# Mutations in a minibinder designed against bacterial tRNA-specific adenosine deaminase

The target was a bacterial tRNA-specific adenosine deaminase.

Target sequence: MICFSSQNHYLFMQEAIAEAKKAFTEDEIPVGALLVKNNTIILKEHNRSRQLANPLAHCEKLLIDKILTSEPGFLYDYTLYVTLEPCLMCAGMIILSKIGTVVYGAKDPKAGVVGSLYNVLNDKSFNHHPVVIGGILEQECAFLLEEFFHKKRTL

Starting binder sequence: MSEYERELARARRRIAGMSREEAERRLRRLKAEAVRAMQSEEGEAPLATVAEIFALIDLLWRRQ

Folding the sequences together gives this model.
Amino acid sequence: MICFSSQNHYLFMQEAIAEAKKAFTEDEIPVGALLVKNNTIILKEHNRSRQLANPLAHCEKLLIDKILTSEPGFLYDYTLYVTLEPCLMCAGMIILSKIGTVVYGAKDPKAGVVGSLYNVLNDKSFNHHPVVIGGILEQECAFLLEEFFHKKRTL
Amino acid sequence: MSEYERELARARRRIAGMSREEAERRLRRLKAEAVRAMQSEEGEAPLATVAEIFALIDLLWRRQ
């Protein structure tokens, strides 16, 4: 049986959005992410930049740091779901950790390097190229960010 | 309109009158069904189930 990735991607992206909504309620930029292996969610995280006073505390970084602490080795069998296109730092971590698949929601015109400013995960100069799928629940992911920043402007 | 978007619209209409408690109970049940489906020979949660899970999550978020 062939896994039809689009429906399961919607389900997993919904769980990433749930994490992003937790960030929203904590007054964090609402970005959420999961690590999935064999159709099983292994870890969930959301942005904690304000909470940890650390501009590098992106959900992707937090997930990759956690999984490599508990299960050392390359992450070829993992899929990363994230509600926002990865930035340069997180794309570098994806390449170095050998994550097999990246699924993201909304584009990031200002900082994204997986199709917006650059496309570093498809750059043949690196020795790893995950499968990349963008646009899963894109409108929902983008709207949550727009709502958050609109709220900040009206305070 | 994609098949997902049609299923989502249908799900939103079905759940619109649910209480918070009804929505939470149904969400837990549907999530369990989705997990079982993903671990089965099908390997995939049914589209209608996925759409209703999203609609329930969205409903509960808006009522906070």
């Amino acid at each position: 049986m062939i896994c039809f990735s689009s429906q399961n991607h919607y389900l997993f992206m919904q769980e990433a959005i749930a994490e992003a909504k937790k960030a929203f309620t904590e007054d964090e930029i609402p970005v959420g992410a999961l690590l999935v292996k064999n159709n099983t969610i292994i870890l969930k995280e959301h942005n904690r930049s304000r909470q940890l006073a650390n501009p590098l505390a992106h959900c992707e970084k937090l997930l990759i740091d956690k999984i490599l602490t508990s299960e050392p080795g390359f992450l070829y069998d993992y899929t990363l779901y994230v509600t926002l296109e990865p930035c340069l730092m997180c794309a570098g971590m994806i390449i170095l950790s050998k994550i097999g698949t990246v699924v993201y929601g909304a584009k990031d015109p200002k900082a994204g390097v997986v199709g917006s400013l650059y496309n570093v995960l498809n750059d043949k100069s690196f020795n790893h190229h995950p499968v990349v799928i963008g646009g899963i629940l894109e409108q929902e992911c983008a709207f949550l960010l727009e709502e958050f920043f609109h709220k900040k402007r009206t305070l | 309109m994609s098949e997902y978007e049609r299923e989502l619209a249908r799900a939103r209409r079905r759940i619109a009158g649910m209480s918070r408690e009804e929505a939470e109970r149904r969400l837990r049940r549907l999530k369990a069904e989705a997990v079982r489906a993903m671990q089965s020979e099908e390997g995939e949660a049914p589209l209608a189930t996925v759409a209703e899970i999203f609609a329930l999550i969205d409903l509960l978020w808006r009522r906070q």

All structures and outcomes were computed rather than measured, with each effect drawn from a comparison of predicted interfaces.

## Trial 1: V50→I

V50→I enlarged a side chain in helix 3 of the starting binder, which could not be placed reliably on the target and so had no assignable contacts. With this mutation, engagement with the target was predicted to be impaired. The variant could not be placed either, leaving the decline unexplained. The starting sequence remained the working design.

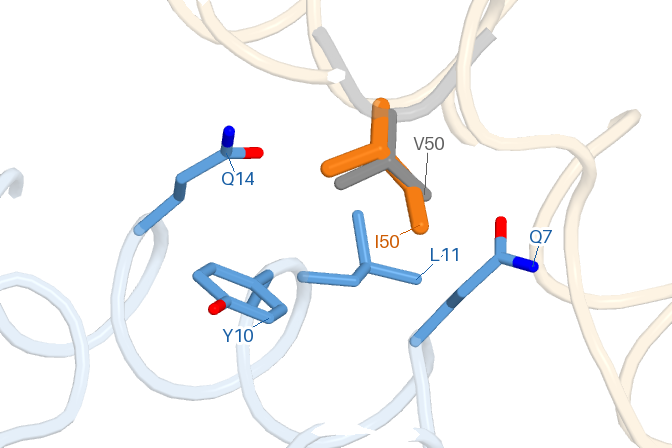
V50→I, with the old side chain in gray, the new one in orange and target residues Q7, Y10, L11 and Q14 in blue. The close-ups each come from a single predicted structure, whose polar contacts are dashed; the text follows the consensus of the predictions, so the two can differ.

## Trial 2: I53→L

I53→L moved the branch point of another helix 3 side chain whose contacts were unknown. Introduced into this binder, it was a predicted setback for binding and was dropped. The complex remained too uncertain to suggest a reason.

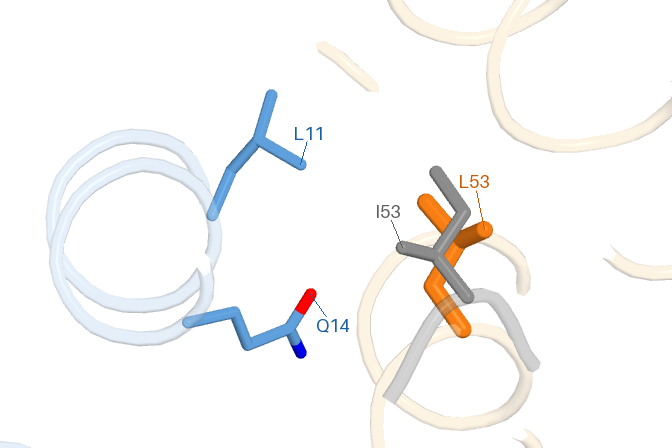
I53→L with target residues L11 and Q14.

## Trial 3: W61→H

W61→H put a smaller, more polar ring late in helix 3, where the tryptophan had no assignable partners. The modelled effect on binding was positive, and H61 entered the working design. The binder now took up a defined position, but H61 made no consistent contact with the target, so its contacts did not explain the gain.

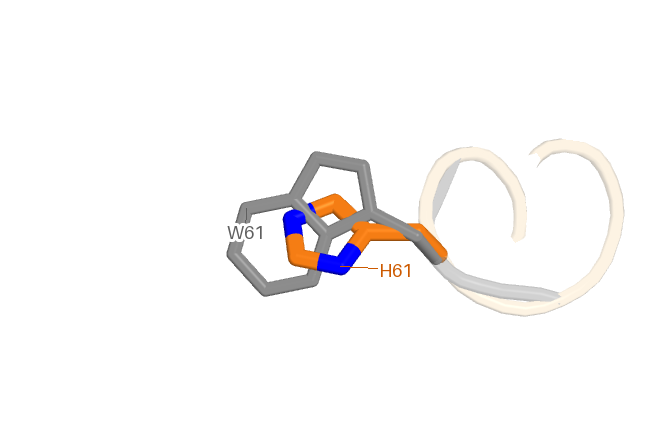
W61→H, with the old binder superimposed on the new pose and no target residue near enough to draw.

## Trial 4: Y4→I/A45→Q

Y4→I/A45→Q altered two sites: binder Y4, in helix 1, lay against target I2, while the backbone of loop residue A45 hydrogen-bonded to target Q7 and N8. Afterward, the binder was predicted to hold the target far more loosely than the working design did, and both mutations were discarded. No reliable arrangement remained, and either change could have been responsible.

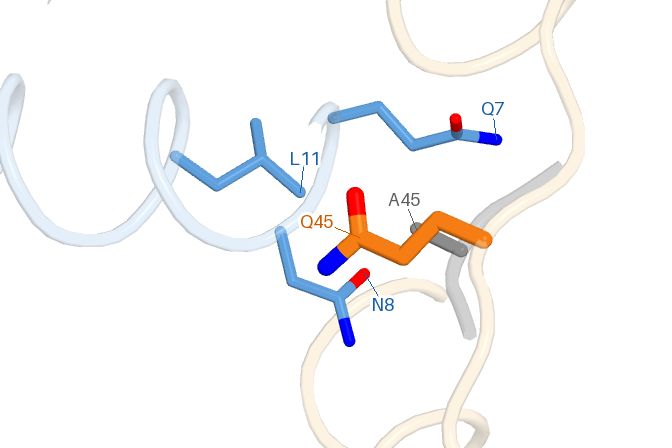
A45→Q with target Q7, N8 and L11, the variant superimposed on the earlier pose.

## Trial 5: V50→I

V50→I was repeated in the H61 background, where the valine rested against target Q7 and L11. Predicted affinity declined steeply from that of the working design, which kept V50. The variant had no dependable placement, perhaps because the extra carbon fitted poorly in this version of the interface.

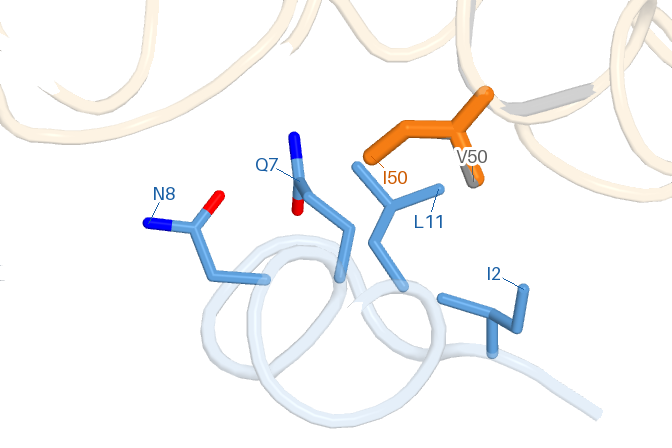
V50→I with target I2, Q7, N8 and L11, the variant superimposed on the earlier pose.

## Trial 6: F54→K

F54→K replaced a helix 3 aromatic ring that contacted target Y10, Q14 and L137. Engagement with the target was expected to be enhanced, and K54 was carried forward. The lysine still lay against Q14 and formed a salt bridge with target E140, suggesting that this site rewarded a partner for the carboxylate.

Elsewhere, binder Y4 moved from target I2 to Y10 and L137, binder Q39 gained a hydrogen bond to the backbone of target N38, and binder I57 lost its packing against Q14.

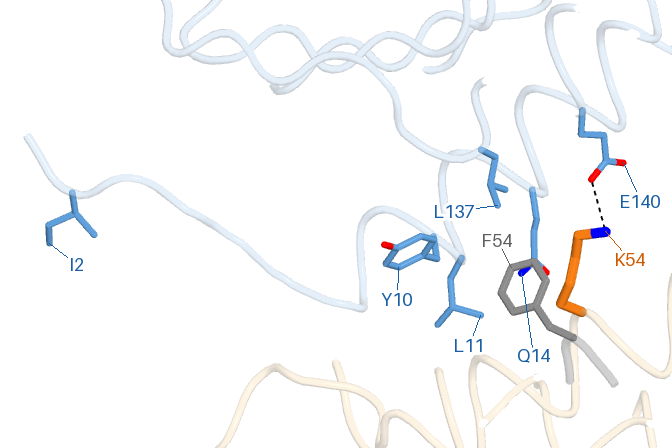
F54→K with target I2, Y10, L11, Q14, L137 and E140.

## Trial 7: V50→T

V50→T exchanged a methyl group for a hydroxyl on a side chain nestled against target Q7, Y10 and L11. In this binder it was a major predicted setback, and V50 stayed. The complex became uncertain. Because threonine and valine are similar in shape, the likely cost was burying a polar group in a largely nonpolar patch.

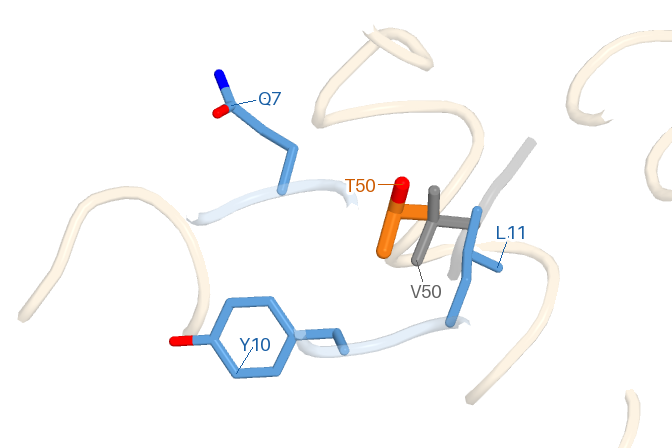
V50→T with target Q7, Y10 and L11.

## Trial 8: A45→N

A45→N added an amide to the loop residue whose main chain bonded to target Q7 and N8. The computed effect on binding was strongly negative, and alanine was retained. The binder lost its defined position, possibly because asparagine crowded the target or favored another loop conformation.

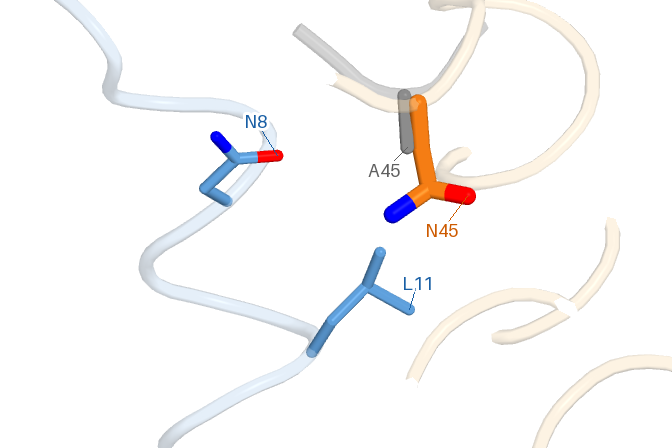
A45→N with target N8 and L11.

## Trial 9: A45→Y/I53→A

A45→Y/I53→A placed a large ring at the loop position bonded to target Q7 and N8, and shortened the helix 3 residue touching target L11. The variant was predicted to grip the target much more loosely than the working design and was set aside. It could not be positioned reliably. Loop crowding and lost hydrophobic contact were both plausible, but their effects could not be separated.

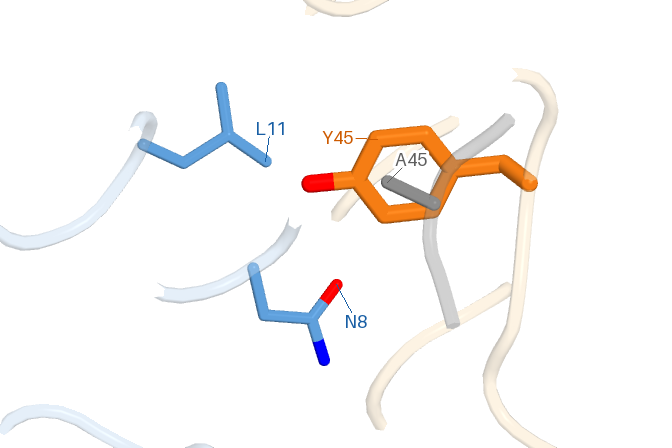
A45→Y with target N8 and L11, the variant superimposed on the earlier pose.

## Trial 10: K54→Y

K54→Y removed the lysine that lay along target Q14 and paired with target E140. Computed affinity fell far below that of the working design, so K54 remained. No trustworthy contacts emerged. Loss of the salt bridge may have contributed, but uncharged phenylalanine had allowed a defined complex, so tyrosine's added hydroxyl may also have fitted poorly.

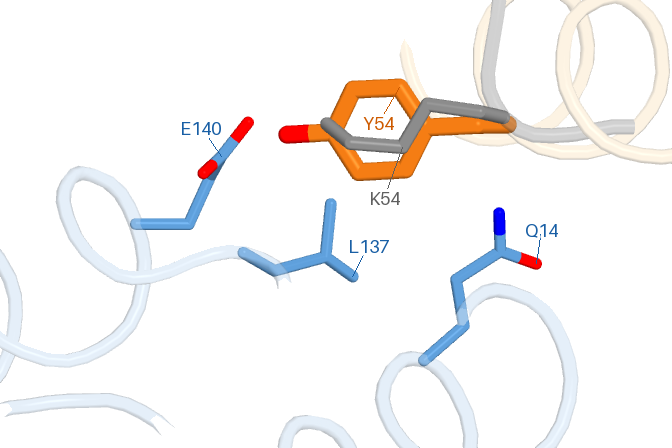
K54→Y with target Q14, L137 and E140.

## Trial 11: A45→S

A45→S added only a hydroxyl to the loop alanine bonded to target Q7 and N8. Engagement was predicted to be severely impaired, and the mutation was rejected. The binder's placement again became uncertain. Together with the asparagine result, this suggested that the loop tolerated little added bulk or polarity here.

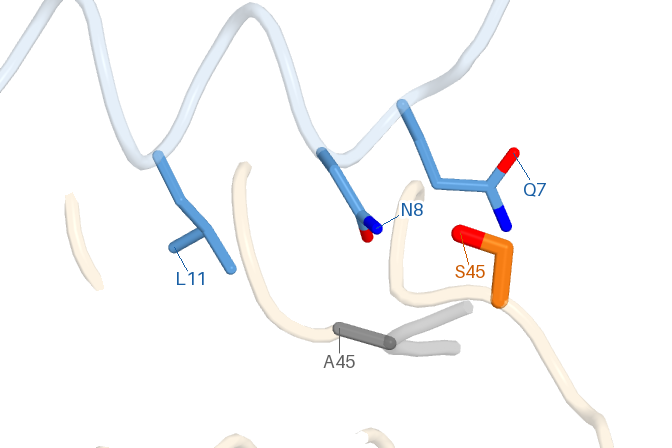
A45→S with target Q7, N8 and L11, the variant superimposed on the earlier pose.

## Trial 12: R63→K

R63→K conserved the positive charge at the end of helix 3, where arginine had no persistent target contact. It was a neutral change for predicted binding and was not adopted. Lysine likewise found no lasting partner, which probably explained the tolerance, although binder E44 gained a hydrogen bond to target Q7.

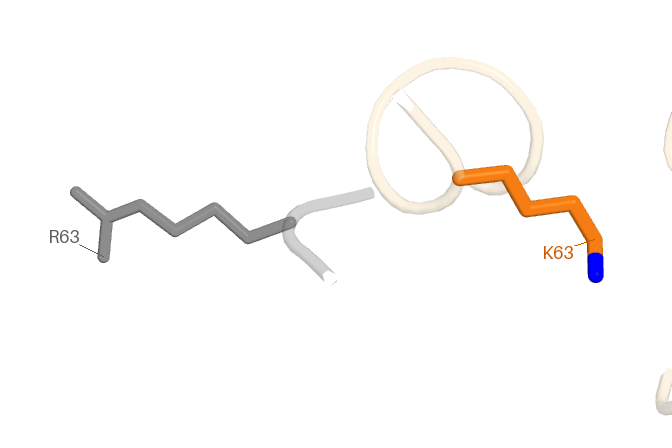
R63→K, with the old binder superimposed on the new pose and no target residue near enough to draw.

## Trial 13: V50→I/K54→H

V50→I/K54→H changed the valine contacting target Q7, Y10 and L11 and the lysine contacting target Q14 and E140. The predicted effect on binding was positive, and both mutations joined the working design.

I50 kept the valine's partners and added a main-chain hydrogen bond to Q14. H54 lay against target Q14 and L137 and hydrogen-bonded to E140, apparently combining ring packing with polar recognition. Binder Y4 also bonded to Q14, and binder E44 met target N8. Since I50 had fared poorly beside F54, its fit probably depended on its neighbor, although neither mutation could be credited alone.

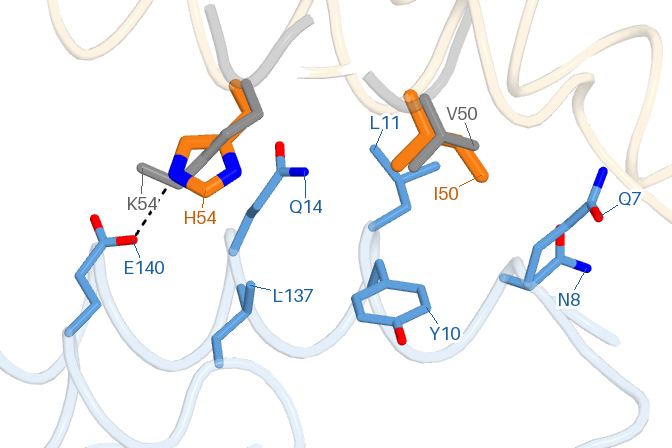
V50→I/K54→H with target Q7, N8, Y10, L11, Q14, L137 and E140.

## Trial 14: I57→M/D58→N

I57→M/D58→N altered adjacent helix 3 residues: I57 only grazed target Q14, and D58 sat near the like charge of target E140. The resulting binder was predicted to hold the target more tightly than the working design and replaced it.

M57 settled against Q14, N58 lightly brushed target K21 and E140, and binder H54 gained a backbone hydrogen bond to Q14. Methionine's flexible reach, relief of charge repulsion, or both could have produced the gain.

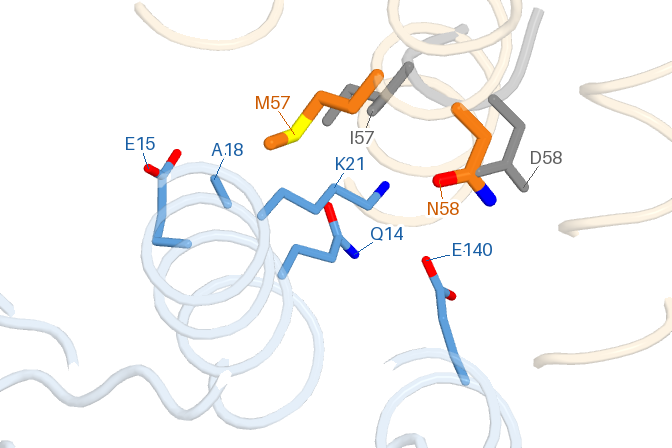
I57→M/D58→N with target Q14, E15, A18, K21 and E140.

## Trial 15: I50→V/H54→L

I50→V/H54→L replaced the isoleucine engaging target Q7, Y10, L11 and Q14 and the histidine engaging target Q14, L137 and E140. Modelled affinity dropped sharply, and the working design was unchanged.

V50 reached only Q7 and L11, and L54 only Q14. Binder Y4 lost its bond to Q14, and binder E44 its packing against target Q7 and N8. Leucine's inability to hydrogen-bond to E140 and valine's shorter reach may both have mattered.

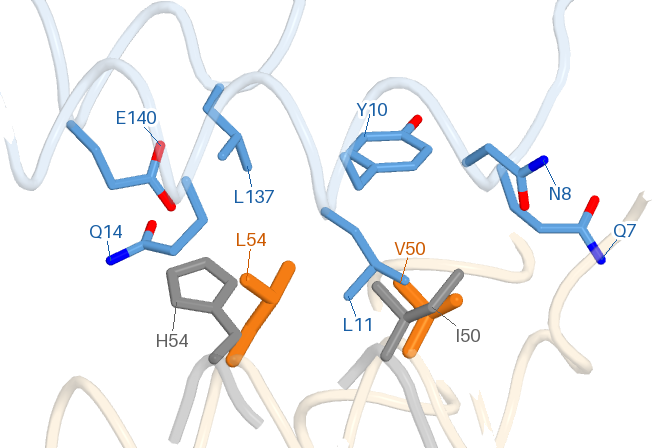
I50→V/H54→L with target Q7, N8, Y10, L11, Q14, L137 and E140.

## Trial 16: Y4→V

Y4→V removed the helix 1 tyrosine that leaned on target Y10 and hydrogen-bonded to target Q14. Engagement was expected to be greatly impaired, and Y4 was kept. The variant had no well-defined position, plausibly because valine offered neither the ring's surface nor its hydroxyl.

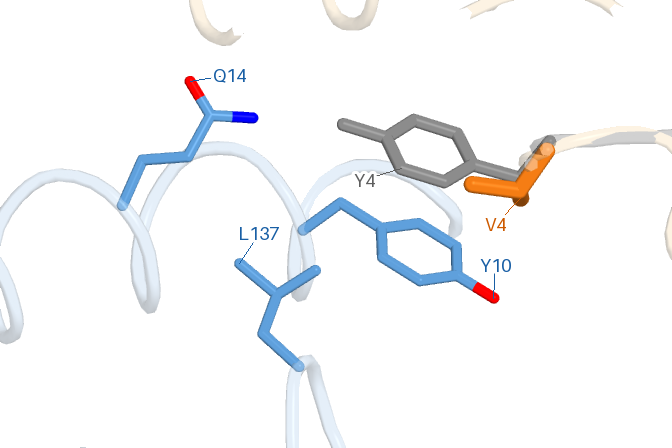
Y4→V with target Y10, Q14 and L137, the variant superimposed on the earlier pose.

## Trial 17: H61→W

H61→W restored the original residue in place of a histidine that by now touched target K21. Introduced into this binder, it was a predicted improvement and was retained. The larger indole spread across target K21, F24 and T25, probably burying more nonpolar surface. Histidine had been preferred in trial 3, so this benefit seemed to depend on the intervening mutations along helix 3.

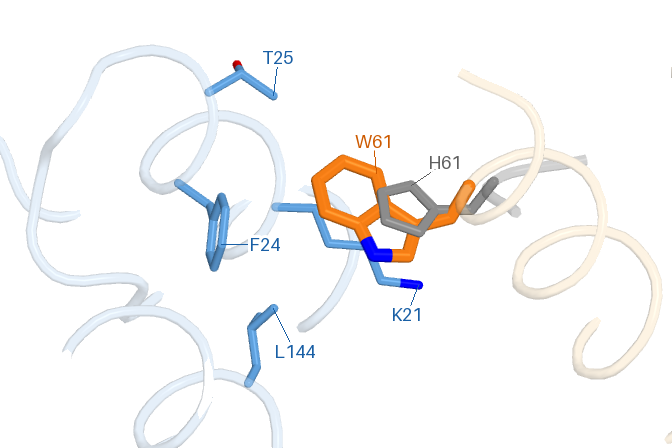
H61→W with target K21, F24, T25 and L144.

## Final design: V50→I/F54→H/I57→M/D58→N

The design from trial 17 was the best overall, with a confidently modelled interface and far better predicted binding than the start.

Final binder sequence: MSEYERELARARRRIAGMSREEAERRLRRLKAEAVRAMQSEEGEAPLATIAEIHALMNLLWRRQ

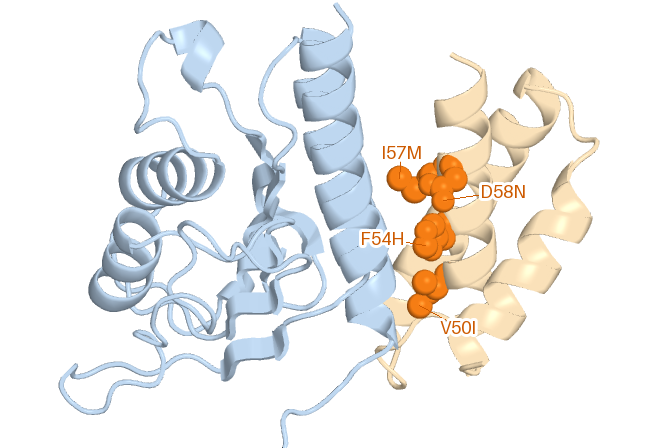
The whole final complex, with the target in pale blue, the binder in pale orange and side chains that differ from the start as orange spheres.

## What the target wanted from a binder

The predictions favored a largely nonpolar face on binder helix 3: L47, I50 and I53 over the target patch of Q7, Y10 and L11, and flexible M57 against target Q14. At binder position 54 they favored a side chain able to bond to target E140, with histidine alongside I50 faring best. Neutral N58, introduced with M57, ultimately hydrogen-bonded to target K21. With these in place, a large aromatic at 61 suited target K21, F24 and T25.

Outside that helix, the models favored binder Y4 against target Y10 and Q14, and a small alanine at 45, whose backbone bonded to target Q7 and N8. Helix 2 supplied contacts that were never varied: binder K31 paired with target E15, binder M38 lay against target N8, L11, F12 and N39, and binder Q39 bonded to target N38, N39 and T40.

The predictions argued against larger or more polar residues at binder position 45, threonine at 50, isoleucine at 50 beside F54, tyrosine at 54, the V50/L54 combination, and a short aliphatic side chain at 4.